User: The target is a UPF0033 domain-containing protein from unclassified Candidatus Omnitrophota, possibly just one domain of it. Which site does this antibody Fv address?

Target: MTGMQDAAVMTVDVRDMTCAQALAVVARAISHRANGQRLHVLYNAQDVKRDLMVWAADRGVKMSEAGPDRLQVHR

Starting Fv: VH: QVQLVQSGAEVKKPGASVKVSCKAFGYTFTSYVMHWVRQAPGQGLEWVGWIDPSDGGTNYAQKFQGRVTMTRDTSISTAYMELSRLRSDDTAVYYCARVLISKSDPEIWGQGTMVTVSS VL: DIQMTQSPSSVSASVGDRVTIACRASESIGPLLNWYQQRPGKAPQLLIYAASILASGVPSRFSGSGSGTDFTLTINSLQPEDFATYYCQQEFELPLTFGGGTKLEIK

Reply: The site centres on a helical stretch from target Ala20 to His32, the following loop and a nearby strand carrying Met10. All structures and binding outcomes here come from computation, not measurement. HC and LC denote the heavy and light chains, each numbered sequentially.

User: What does LC Tyr49→Gln + LC Glu91→Asn do?

Reply: It is predicted to weaken binding greatly. Both original residues lie against target Arg28. LC Tyr49 also touches target Val25, while LC Glu91 forms a salt bridge with Arg28 and a hydrogen bond to target His32. The candidate has no reliable pose. Losing the ring, the negative charge or both could be responsible.

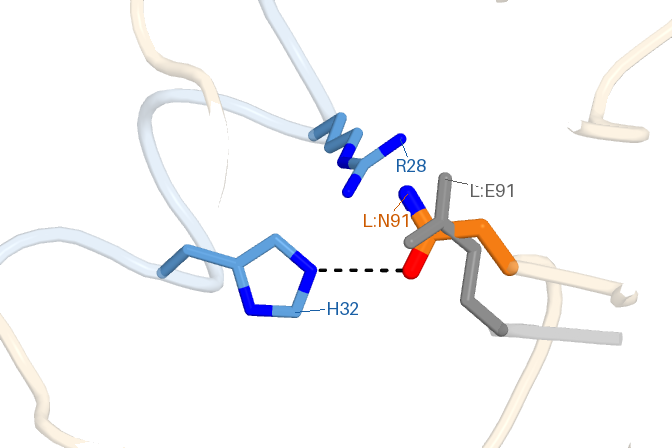
LC Glu91→Asn is shown with the old side chain gray, the new one orange, and target Arg28 and His32 blue. Dashes in these pictures mark polar contacts in a single prediction; the text goes by what most predictions agree on, which may be fewer bonds.

User: How about HC Ser31→Thr?

Reply: Predicted binding is about unchanged, so the starting design remains the running best. This CDR-H1 residue keeps its backbone hydrogen bond with target Ala34 and trades a hydrogen bond to target Gln37 for packing, apparently an even exchange.

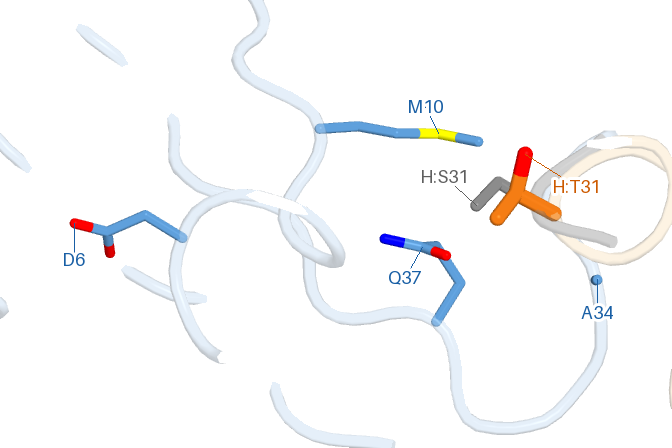
HC Ser31→Thr appears with target Met10, Ala34 and Gln37.

User: And HC Val99→Pro?

Reply: This mutation is predicted to strengthen binding greatly and gives a new running best. Both valine and proline rest against target His32, while nearby HC Ile101 gains contact with target Arg33. Proline restricts the backbone, so it may hold CDR-H3 in a shape that suits the site.

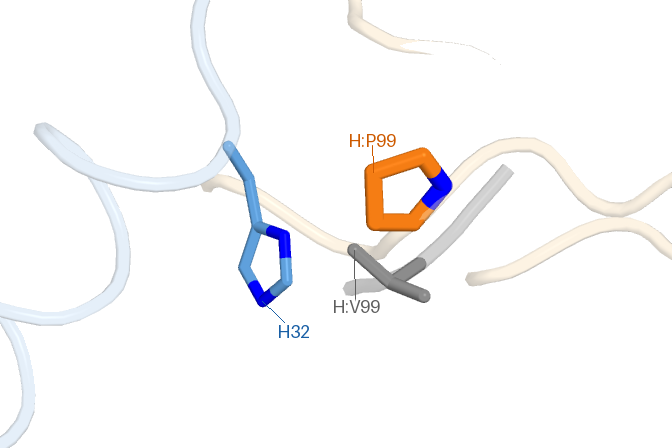
HC Val99→Pro sits beside target His32.

User: What about adding HC Ile101→Met + HC Ser102→Gly?

Reply: The pair is predicted to weaken binding and is dropped. Methionine keeps isoleucine's contacts with target Met10, Ala29, His32 and Arg33. Glycine loses serine's hydrogen bond to the target Thr11 backbone and its packing on Val12, and only grazes Val25. HC Lys103 gains contacts with target Asp13, Arg15 and Met17, but LC Tyr49 leaves target Arg28. A looser CDR-H3 is plausible, though neither mutation can be singled out.

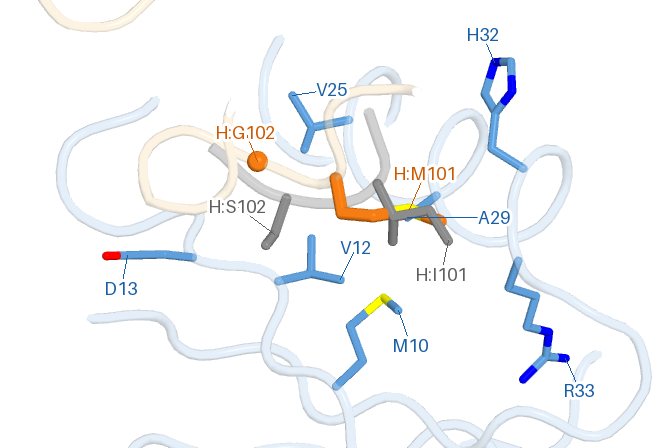
HC Ile101→Met + HC Ser102→Gly is drawn with target residues including Met10, Val12, Ala29 and His32.

User: How does LC Glu91→Leu fare?

Reply: It is predicted to weaken binding sharply. Leucine at this CDR-L3 position can make neither the salt bridge to target Arg28 nor the hydrogen bond to target His32, and no dependable complex emerges. Hydrophobic bulk seems a poor substitute for a carboxylate here.

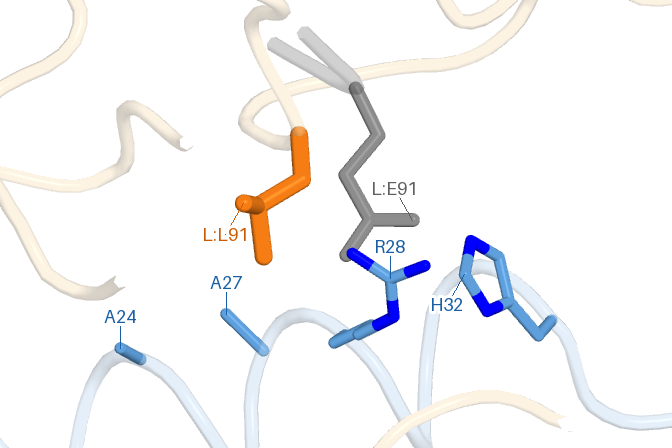
LC Glu91→Leu is shown among target Ala24, Ala27, Arg28 and His32.

User: What happens with HC His35→Ser + HC Asp52→Thr?

Reply: Binding is predicted to weaken greatly. In the running best, HC His35 in CDR-H1 hydrogen-bonds to target His32, and HC Asp52 in CDR-H2 touches target Ala34 and bonds to the Asn35 backbone. The candidate cannot be placed with confidence. The replacements are polar but may lack the reach or geometry for those bonds.

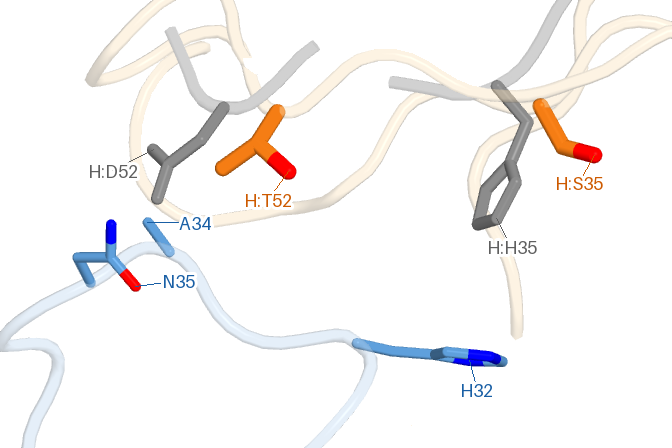
HC His35→Ser + HC Asp52→Thr appears with target His32, Ala34 and Asn35.

User: And HC Ile101→Thr + LC Asn34→Trp?

Reply: Much weaker binding is predicted, with no trustworthy pose. HC Ile101 normally covers target Met10, Ala29, His32 and Arg33, whereas LC Asn34 in CDR-L1 only brushes target Arg28. The smaller, polar threonine may cover its patch poorly, and tryptophan may crowd the interface, but their effects cannot be separated.

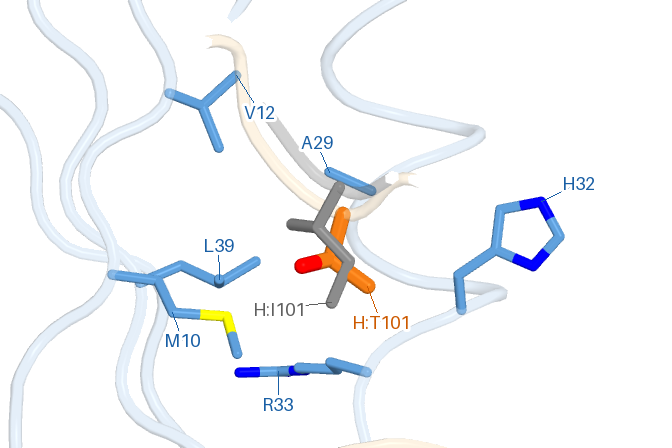
HC Ile101→Thr is laid onto the earlier design's pose, near target Met10, Ala29, His32 and Arg33.

User: What does HC Asp55→Leu + HC Leu100→Ile give?

Reply: It is predicted to weaken binding by a wide margin. At HC position 55 in CDR-H2, packing replaces a hydrogen bond to target Asn35, which HC Asp52 now also leans against. HC position 100 keeps its backbone bond to target Arg28. The lost polar contact may matter, or isoleucine's branching may strain CDR-H3, but the contacts hardly explain so large a drop.

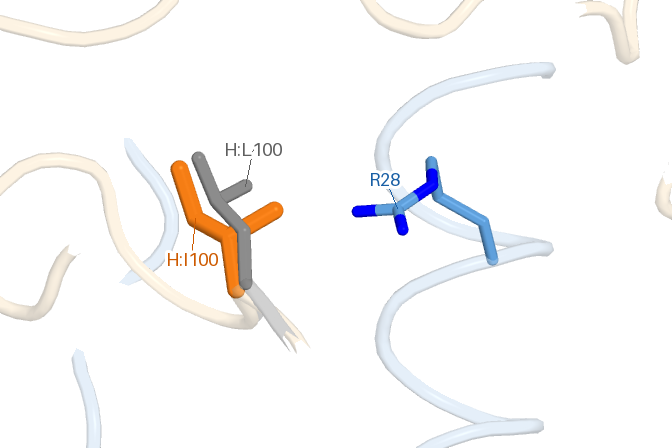
HC Leu100→Ile is drawn beside target Arg28.

User: How about HC Ser54→Gly + HC Pro99→Tyr?

Reply: Binding is predicted to stay about level, so the running best keeps serine and proline. Glycine in CDR-H2 gives up only faint contacts with target Ala34 and Asn35, and tyrosine lies against target His32 as proline does. An aromatic ring may be another way to suit that histidine.

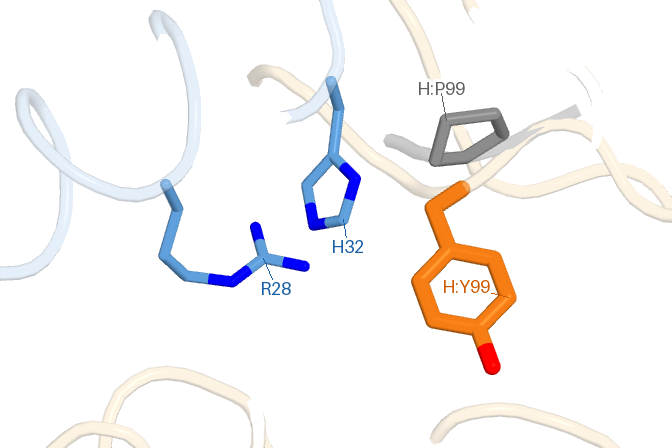
HC Pro99→Tyr appears with target Arg28 and His32.

User: What does LC Glu91→Ser do?

Reply: This mutation is predicted to weaken binding greatly, and the candidate finds no convincing pose. Serine can hydrogen-bond, but it is uncharged and probably too short to span target Arg28 and His32 as glutamate does. Together with the leucine result, this suggests that the position needs glutamate's combination of charge and reach.

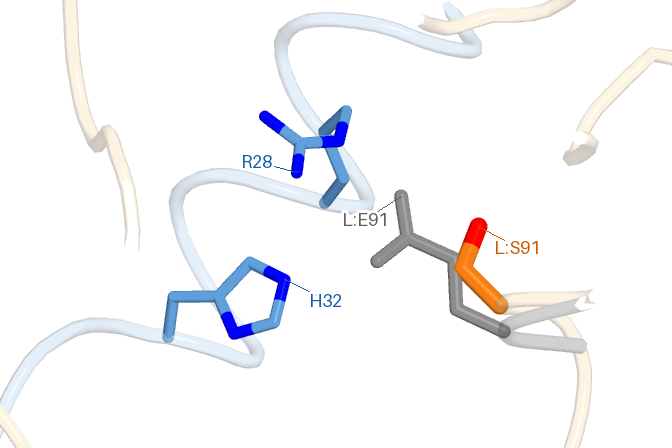
LC Glu91→Ser is overlaid on the earlier design's pose, beside target Arg28 and His32.

User: And LC Ile53→Asn?

Reply: A steep weakening of binding is predicted. The isoleucine in CDR-L2 nestles against target Met17 and Gln21, whereas with asparagine the placement of the Fv is uncertain. The two side chains are similar in size, so the likely cost is putting a polar amide where a hydrophobic group covered the methionine.

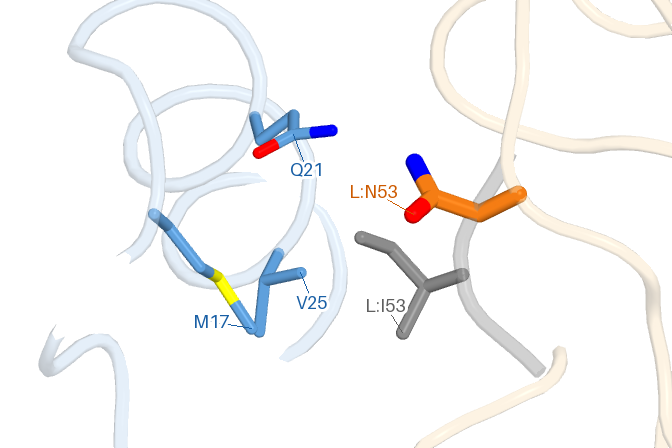
LC Ile53→Asn is shown with target Met17, Gln21 and Val25.

User: What about HC Val33→Arg + LC Glu93→Gly?

Reply: This candidate is predicted to strengthen binding greatly and becomes the running best. The arginine in CDR-H1 retains valine's backbone bond and packing with target His32. It adds hydrogen bonds to target Asn35 and to the backbones of target Ser31 and Arg33, and packs against the latter. HC Asp52 also gains packing on target Asn35.

LC position 93 in CDR-L3 has no persistent target contact before or after. The contacts point to the arginine, whose long side chain can donate hydrogen bonds to carbonyls at a helix end, but no candidate isolates it.

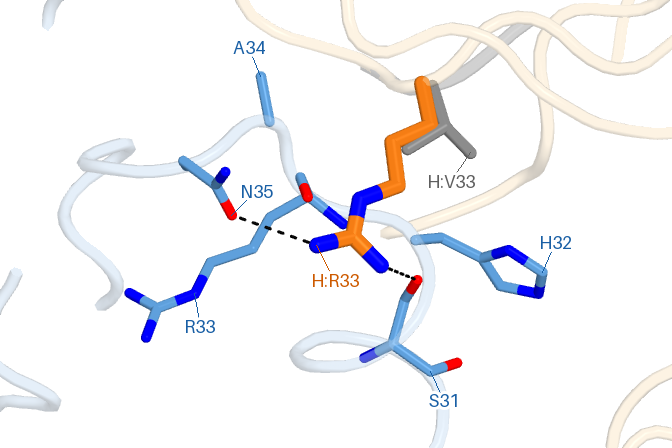
HC Val33→Arg is drawn with target Ser31, His32, Arg33, Ala34 and Asn35.

User: How does HC Ser54→Asn + HC Pro99→Leu fare?

Reply: The pair is predicted to weaken binding and is not kept. Asparagine turns serine's glancing contacts into a hydrogen bond to the target Asn35 backbone, and leucine still meets target His32. Elsewhere, however, HC His35 loses its hydrogen bond to target His32, LC Ser52 loses one to target Gln21, and LC Ile53 comes away from target Met17. Leucine may seat the Fv less well than the ring of proline or tyrosine, though the asparagine could also contribute.

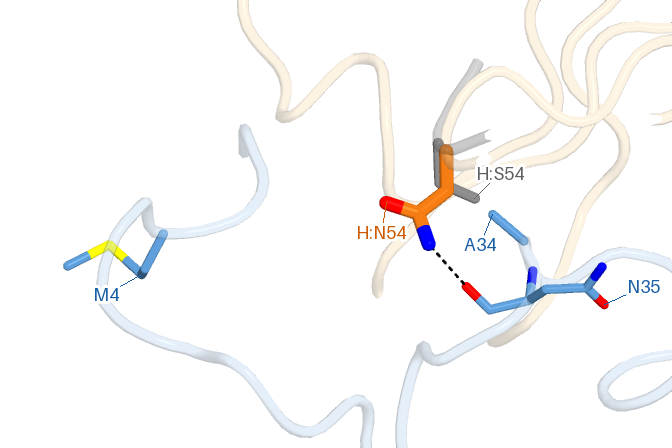
HC Ser54→Asn appears near target Met4, Ala34 and Asn35.

User: What happens with HC Tyr32→His + LC Pro31→Leu?

Reply: Together they are predicted to strengthen binding, and both join the running best. The histidine in CDR-H1 keeps tyrosine's contact with target Met10. In CDR-L1, proline touched only target Ala24, while leucine also reaches Ala20 and Gln21. HC Asp105 gains contact with target Met10, although hydrogen bonds from HC Ser31 to target Gln37 and from LC Ser52 to target Gln21 disappear. Broader hydrophobic cover of the helix may outweigh those losses, but either mutation could be behind the gain.

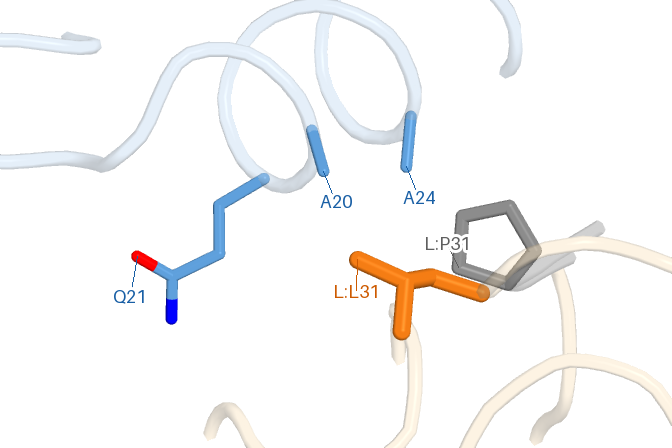
LC Pro31→Leu is shown with target Ala20, Gln21 and Ala24.

User: And HC Ser54→Gly alone?

Reply: Predicted binding is essentially unchanged, and serine stays. In the running best, this serine hydrogen-bonds to the target Asn35 backbone. Glycine makes no lasting contact, and HC Asp52 also loses its packing on that asparagine. These contacts seem to contribute little.

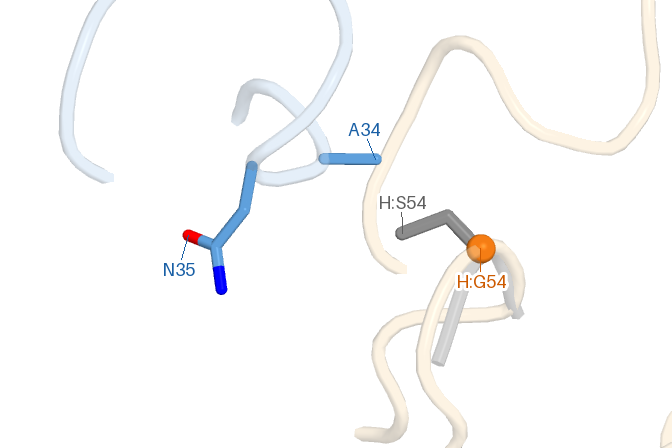
HC Ser54→Gly sits beside target Ala34 and Asn35.

User: Which design comes out best overall?

Reply: It is the one carrying HC Tyr32→His + HC Val33→Arg + HC Val99→Pro + LC Pro31→Leu + LC Glu93→Gly, which is predicted to bind far more strongly than the start and has a confidently modelled interface.

Final Fv: VH: QVQLVQSGAEVKKPGASVKVSCKAFGYTFTSHRMHWVRQAPGQGLEWVGWIDPSDGGTNYAQKFQGRVTMTRDTSISTAYMELSRLRSDDTAVYYCARPLISKSDPEIWGQGTMVTVSS VL: DIQMTQSPSSVSASVGDRVTIACRASESIGLLLNWYQQRPGKAPQLLIYAASILASGVPSRFSGSGSGTDFTLTINSLQPEDFATYYCQQEFGLPLTFGGGTKLEIK

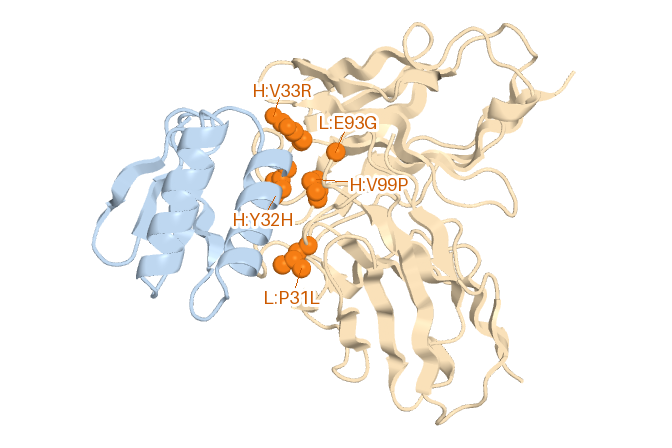
The whole final complex shows the target in pale blue, the Fv in pale orange, and side chains that differ from the start as orange spheres.

User: So what does this target want from a binder?

Reply: The predictions favor a binder built around target Arg28 and His32. Glutamate at LC position 91 engages both, with LC Tyr49 lying against the arginine. At HC position 99, proline is favored over valine, and tyrosine appears tolerated.

At the helix end and the following loop, they favor polar side chains: a long hydrogen-bond donor in HC Arg33, and HC Asp52 and Asp55 facing target Asn35. Hydrophobic side chains suit the rest, with HC Ile101 over target Met10 and Ala29, LC Ile53 on target Met17, and LC Leu31 across target Ala20 and Ala24.

The clearest things to avoid are a neutral residue at LC position 91 and a polar one such as asparagine at LC position 53. Paired mutations also counsel caution at HC positions 35, 52, 55 and 100 to 102, and with bulk at LC position 34. Threonine at HC position 31 or glycine at HC position 54 is predicted to make little difference.